# Editing a minibinder against a DUF866 protein

Our starting design was a 69-residue minibinder, lying with two of its strands paired against its target, a DUF866 domain-containing protein from Pentapetalae.

Target sequence: MVKFLLKIAADLQNLTNLQPQGGCDDPSFSYLFKCKLCLRDGTVTVIPGRGKPLTQEESEAENYAPLMLFECRGYEPIDYVFGGGWKVESLEGTKFEGVDLSGGDFAEYDEEGEYDVKISNLRSTFDVVK

Starting binder: PIEAIIYRKGDKMVVDEIAGGRVKTYELDVSNYNMSAVADITFFFREGEVDIELLYKSGEVVRRRLEVQ

Predicted starting complex, target first:
């Protein structure tokens, strides 16, 4: 049994707190991931509730934020695909809900801040954890 | 090598199993399950079969076999 932590990163322009719409512990959050079979039989357990919002500070530092935990036997997660169901907020506090990242980016104008907001350069990784 | 793509499509939990360029798809309609109360989801892979186990926060366990498409 091996544990993998799915982590994400992105470039956030005038945005912070990128996270699943229902929060990082939302078990109904839609996900798409690929696993590689190492054995004939195996298991993959998907465990929400291990994530944190991706902040602008972490984005500027080019750091990854945890999203969810996988426990695997006979399989190895190898890719994650961003979809819909995200929320994010501008630095002025404007809420953007139902954000769809399947196109690889998100761009809007924040009327309150009088600036553009953008999400780009979506990245993910799986780290082996204890 | 065999790969599995695990995802949700509307009210269906879907697994696409890819081997040698061939794809086999397994689905379970989860519209009647209380997915917001689930603590974790386990997929069991055996030759020609995929099962799912929902562990609810209450401790209740539901196990089902995905249907081949």
């Amino acid at each position: 049994m091996v544990k993998f932590l799915l982590k994400i990163a992105a470039d956030l322009q005038n945005l912070t707190n990128l996270q699943p719409q229902g929060g990082c512990d939302d078990p109904s959050f839609s996900y798409l991931f690929k696993c590689k079979l190492c054995l004939r039989d195996g298991t993959v357990t998907v465990i929400p509730g291990r994530g944190k919002p991706l902040t602008q500070e972490e984005s500027e530092a080019e750091n990854y934020a945890p999203l969810m935990l996988f426990e695997c036997r006979g399989y190895e997660p190898i890719d994650y695909v961003f979809g819909g169901g995200w929320k994010v907020e501008s630095l002025e506090g404007t809420k953007f809900e139902g954000v769809d990242l399947s196109g690889g980016d998100f761009a809007e104008y924040d009327e309150e801040g009088e600036y553009d907001v953008k999400i780009s350069n979506l990245r993910s990784t799986f780290d082996v954890v204890k | 090598p065999i790969e599995a793509i695990i995802y949700r499509k509307g009210d269906k939990m879907v697994v696409d199993e890819i081997a040698g360029g061939r794809v086999k798809t397994y689905e379970l309609d989860v519209s009647n399950y209380n997915m917001s109360a689930v603590a974790d989801i386990t997929f069991f892979f055996r030759e020609g079969e995929v099962d799912i186990e929902l562990l609810y926060k209450s401790g209740e366990v539901v196990r089902r076999r995905l249907e081949v498409q």

Every structure and binding outcome here came from computational prediction rather than measurement.

On the binder's strand 1, I2, A4 and I6 made backbone hydrogen bonds with target L37, C35 and F33. On strand 4, I41, F43 and F45 did the same with target V46, V44 and G42. Just beyond, binder E47 formed a salt bridge with target R40. This design was our first lead.

## 1. I5V and I41V

We began with I5V and I41V, which together were predicted to be neutral. Binder V5 still rested against target L32 and K34, and V41 kept its backbone bond to target V46. Valine retains isoleucine's strand-friendly branching, so the missing methyl groups apparently mattered little. The current lead stayed.

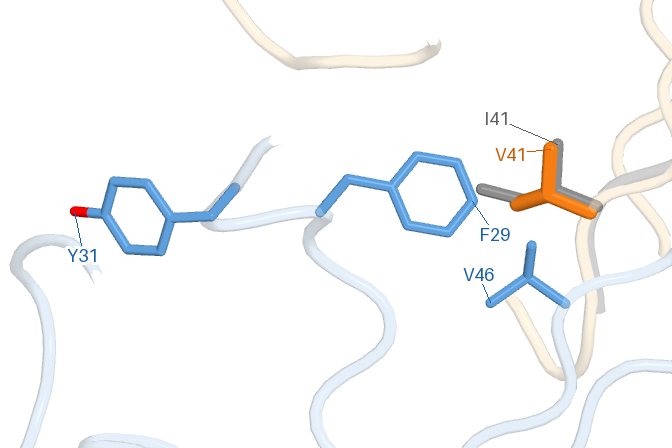
Binder I41V near target F29, Y31 and V46, with the old side chain gray, the new one orange and target residues blue. Throughout, dashed lines are the polar contacts of just the one model drawn; only those that persist from model to model count as bonds in the text.

## 2. F43Y

F43Y, on strand 4, was predicted to be beneficial. The edit added a hydroxyl to the ring and preserved the backbone bond to target V44, while elsewhere binder R8 came to rest against target S30. Position 43 itself gained no contact, so the reason was unclear. This mutant became the current lead.

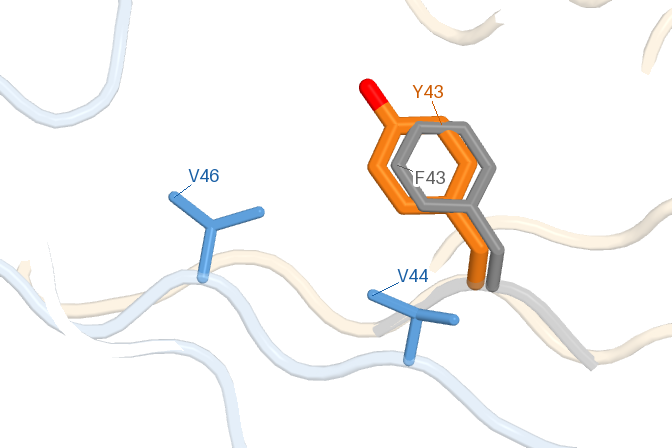
Binder F43Y beside target V44 and V46.

## 3. Y7T and E17R

Next came Y7T with E17R, and the mutant scored above the current lead. Binder T7 leaned on target L32 as the tyrosine had. R17, on strand 2, brushed target L37, R40 and Y75, where the glutamate had made no steady contact.

Nearby, binder R8 gained a hydrogen bond to the backbone of target P27 and packing against Y31, and the backbone of binder G10 bonded to target S30. A small, branched threonine may have helped this end of the strand settle, though neither edit was tested alone. Both were carried forward.

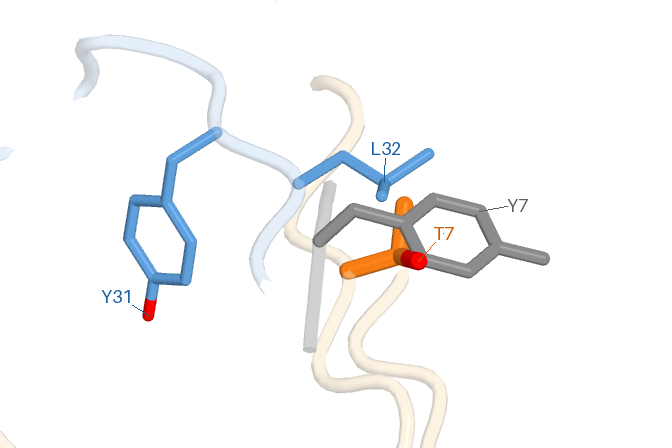
Binder Y7T beside target Y31 and L32.

## 4. K9I and Y43R

K9I and Y43R together were predicted to be strongly deleterious. In the current lead, binder K9 only grazed target S30, but Y43 by now hydrogen-bonded to target Y31 as well as pairing with V44. The mutant could not be placed reliably. Trading that ring for a flexible, charged chain was a plausible cause, though K9I may have contributed. We kept neither edit.

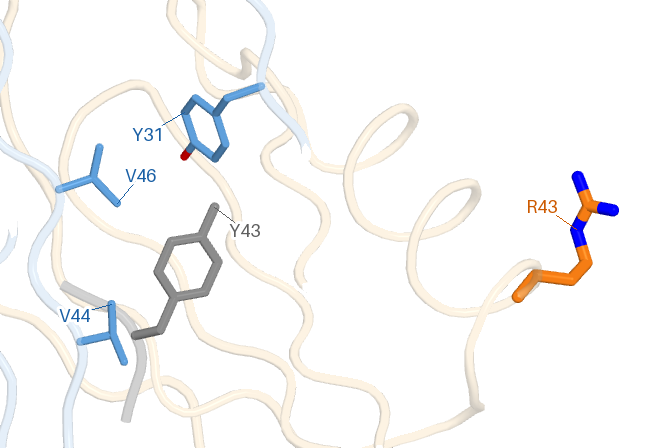
Binder Y43R, laid onto the earlier design's pose, with target Y31, V44 and V46.

## 5. R8N and V38M

The pair R8N and V38M was predicted to be harmless. Binder N8 kept backbone pairing and packing with target Y31 but gave up arginine's contacts with P27, S28 and S30, and binder G10 lost its bond to S30. In a binder loop, M38 skimmed target P27 just as valine had. Those extra contacts therefore seemed dispensable here. The current lead was unchanged.

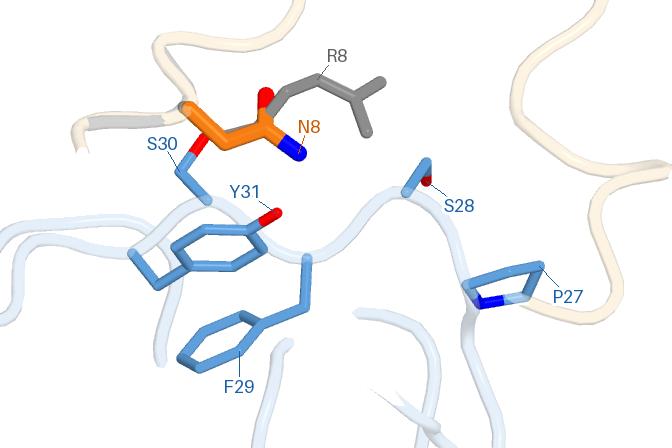
Binder R8N along target P27, S28, F29, S30 and Y31.

## 6. D40A and F45M

With D40A and F45M, both on strand 4, the mutant scored above the current lead. Binder D40 had pressed against target T45 and I47, whereas alanine only lightly touched that stretch. Binder M45 kept the backbone bond to target G42 and the packing on Y75, but shed phenylalanine's packing on G42 and V44.

Why would less contact help? Removing a charge beside hydrophobic I47 could have been favorable, or flexible methionine may have fitted more easily. We could not separate the two, and both joined the current lead.

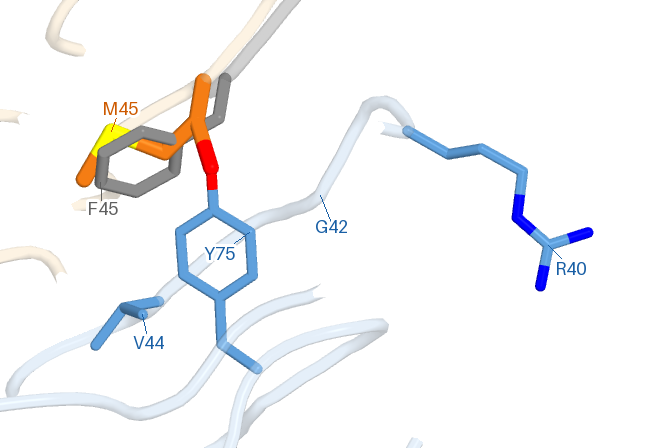
Binder F45M among target R40, G42, V44 and Y75.

## 7. Y43M and F44V

Y43M with F44V scored far below the current lead. Binder M43 still paired with target V44 and now packed against it, but lost tyrosine's hydrogen bond to target Y31 and its packing on V46. The binder's new V44 touched target T43, as phenylalanine had. The lost contacts pointed toward position 43, although two rings had gone at once. Both edits were dropped.

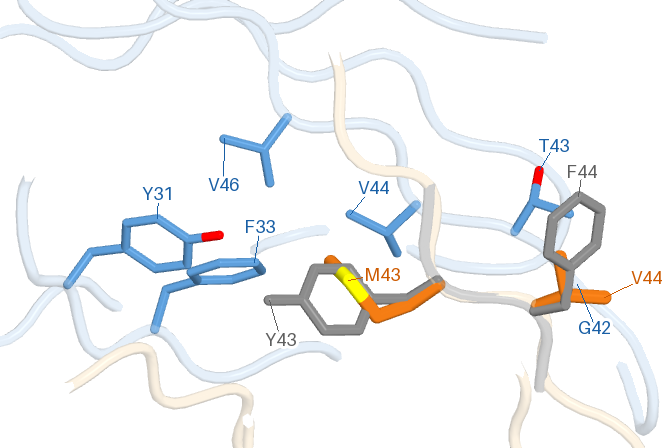
Binder Y43M and F44V with target Y31, F33, G42, T43, V44 and V46.

## 8. I5L and I6Q

I5L and I6Q were predicted to be neutral as a pair. Yet strand 1 slid by one residue: binder P1, E3 and L5 took over the backbone bonds to target L37, C35 and F33 from I2, A4 and I6. L5 now packed against target F33, C35 and Y75, while Q6 moved from the F33 and V44 side to L32. The slip presumably kept a hydrophobic side chain against F33. The current lead stood.

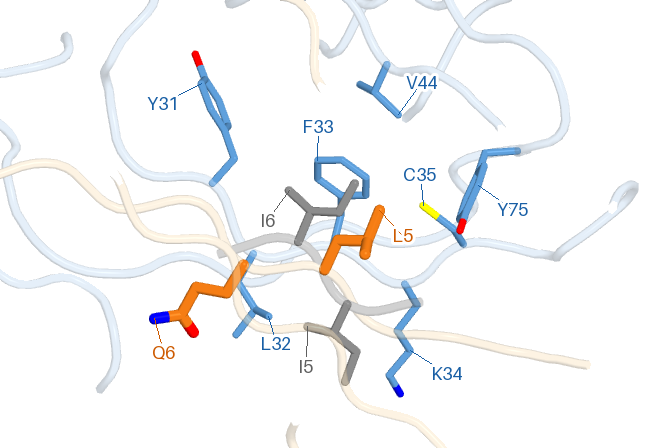
Binder I5L and I6Q with target Y31, L32, F33, K34, C35, V44 and Y75.

## 9. M45Y

On its own, M45Y was predicted to be very harmful. Binder Y45 kept the contacts with target G42 and Y75 and added packing on V44, but the pose shifted. Binder I2 and A4 lost their backbone bonds, I6 paired with target Y31 instead of F33, and T7 and M13 met target S30 and S28.

Phenylalanine had sat here in earlier leads with strand 1 properly paired, so the extra hydroxyl may have been too bulky or polar for this spot. We stayed with methionine.

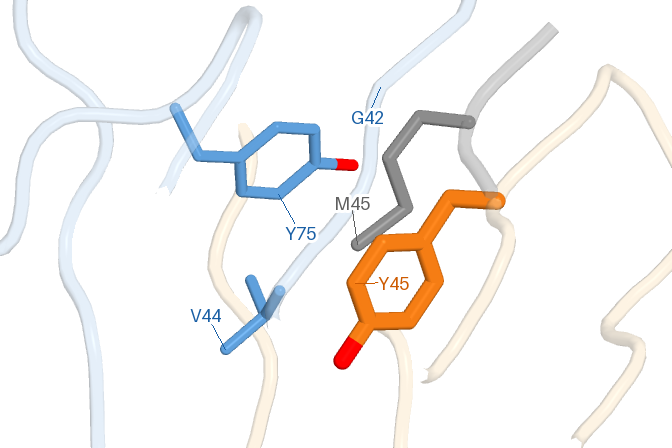
Binder M45Y beside target G42, V44 and Y75.

## 10. T7Y and A39W

The mutant carrying T7Y and A39W scored below the current lead. The restored binder Y7 packed on target L32, and W39, for all its size, only brushed target I47, P48 and R50. The backbones of binder R8 and G10 lost their bonds to target S30. That echoed mutant 3 in reverse, suggesting threonine suited position 7, though tryptophan could have shared the blame. Neither edit was retained.

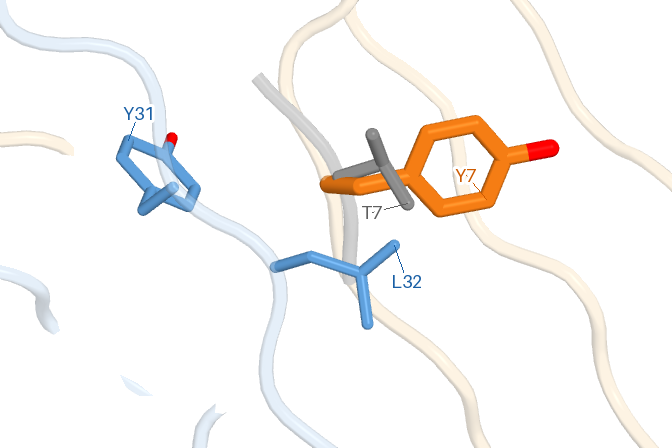
Binder T7Y beside target Y31 and L32.

## 11. I6F and R46A

Combining I6F with R46A was predicted to be deleterious. Binder F6 kept isoleucine's contacts with target F33 and V44 and also reached C35. Binder R46 had rested on target D41, but alanine scarcely touched it or R40. Binder R8 also let go of target P27 and S28, and G10 of S30. The ring may have crowded the strand, or losing a positive charge beside an aspartate may have hurt. The current lead remained.

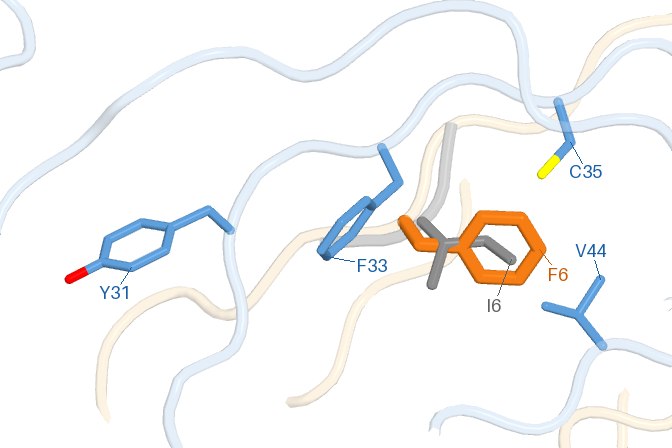
Binder I6F among target Y31, F33, C35 and V44.

## 12. T42L and M45L

T42L plus M45L was predicted to be severely harmful, and no trustworthy pose emerged. Binder T42 had packed on target T43 and T45 and hydrogen-bonded to T45, which leucine's side chain cannot do. At binder position 45, branched leucine might have fitted less well than methionine against target Y75. Either could have been responsible, and both were discarded.

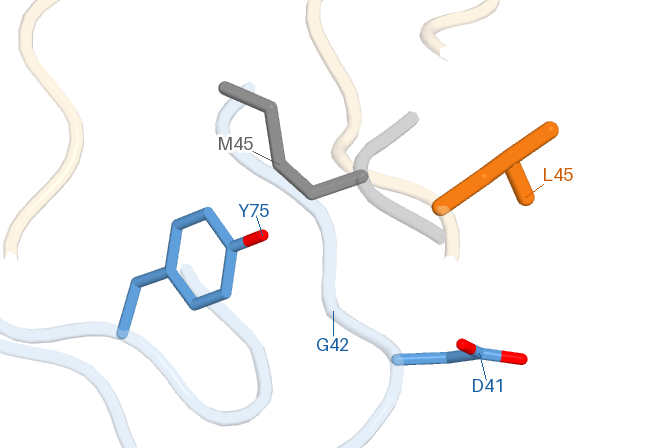
Binder M45L, laid onto the earlier design's pose, with target D41, G42 and Y75.

## 13. A4H and I41Q

A4H together with I41Q scored far below the current lead. The binder adopted a different pose, with its strands trading partners. H4 paired with target V44 rather than C35, while Q41 left target V46 to pair with C35 and contact C38 and L39. Larger or more polar side chains at these pairing positions perhaps disfavored the original arrangement. We kept A4 and I41.

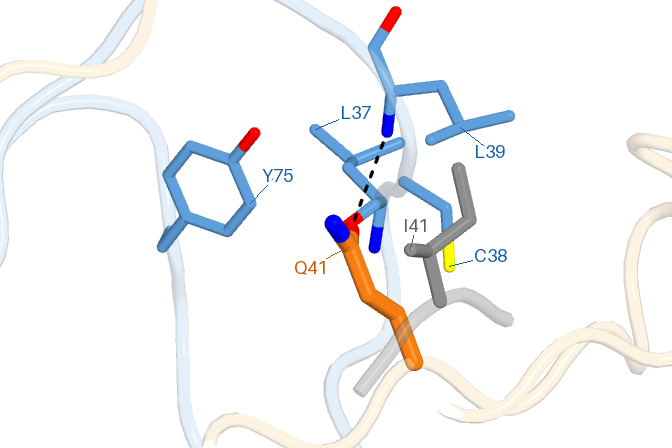
Binder I41Q, with the old binder laid onto the new pose, near target L37, C38, L39 and Y75.

## 14. Y43K

The single edit Y43K was predicted to be strongly deleterious. Binder Y43 had bonded to target Y31, paired with V44 and packed on V46, and with lysine there was no dependable pose. This time position 43 alone was responsible. Taken with the arginine and methionine mutants, the result suggested that this largely hydrophobic patch preferred an aromatic ring. Tyrosine stayed.

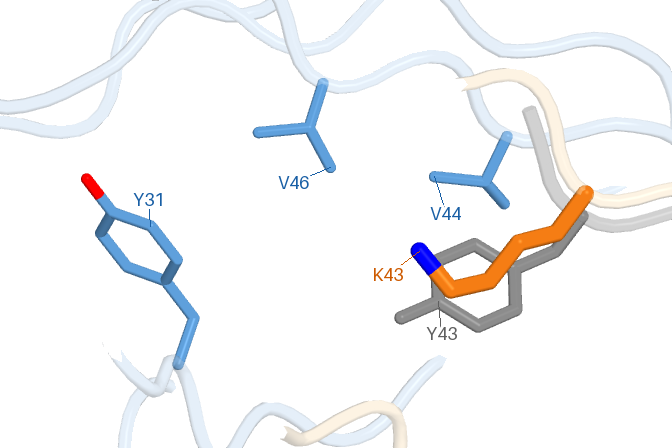
Binder Y43K beside target Y31, V44 and V46.

## 15. G10T and V38G

G10T and V38G, both in binder loops, scored far below the current lead, leaving the placement uncertain. G10 had made a backbone bond to target S30, while V38 had only grazed target P27. Threonine may have resisted a turn that glycine allowed, or the new glycine may have loosened the approach to strand 4. Neither edit went forward.

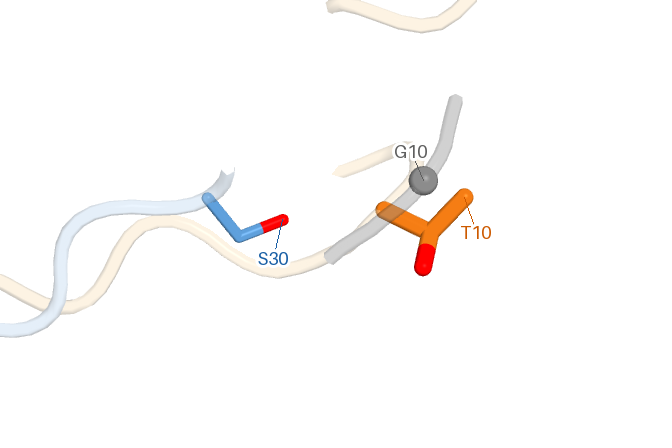
Binder G10T beside target S30.

## 16. R8S and I41F

R8S with I41F was predicted to be highly deleterious, and gave no convincing pose. Binder R8 had contacted target P27, S28, S30 and Y31, and I41 had paired with target V46. Since position 8 had accepted asparagine, and position 41 the similarly shaped valine, the bulky phenylalanine was the likelier suspect, though serine was not cleared. The current lead held.

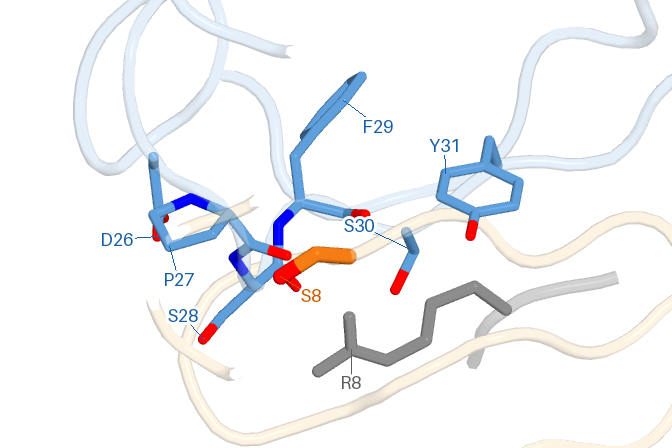
Binder R8S, laid onto the earlier design's pose, with target D26, P27, S28, F29, S30 and Y31.

## What this target wants

The best design was mutant 6, carrying Y7T, E17R, D40A, F43Y and F45M. It scored far above the start, with a confidently predicted interface.

Final binder: PIEAIITRKGDKMVVDRIAGGRVKTYELDVSNYNMSAVAAITYFMREGEVDIELLYKSGEVVRRRLEVQ

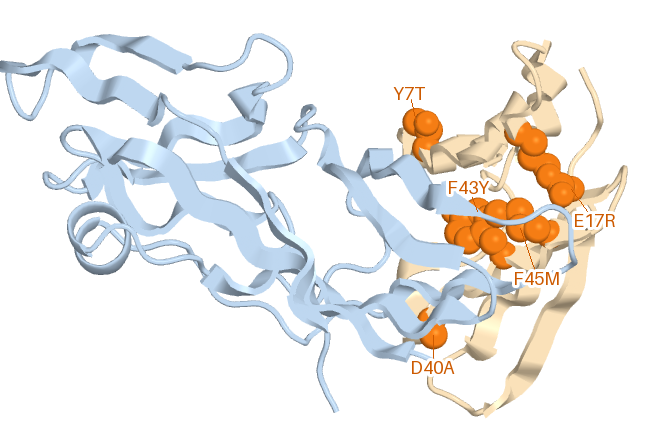
The final complex, with the target pale blue, the binder pale orange and side chains that differ from the start as orange spheres.

So what should you take away? The predictions favored two paired strands, with binder positions 2, 4, 6 and 8 along target L37, C35, F33 and Y31, and positions 41, 43 and 45 along target V46, V44 and G42.

On the binder's strand 4, they most clearly favored a ring at 43, preferably tyrosine, and methionine over tyrosine at 45. Evidence from paired edits also supported alanine at 40, isoleucine or valine at 41, threonine at 42 and arginine at 46. Around strand 1, it supported alanine at 4, an aliphatic side chain facing target F33, threonine at 7 and glycine at 10.

The predictions argued against a flexible, charged chain at 43 and, less certainly, against bulk or polarity at 4 and 41. Extra contact alone was no guide: preserving the strand pairing appeared to matter more.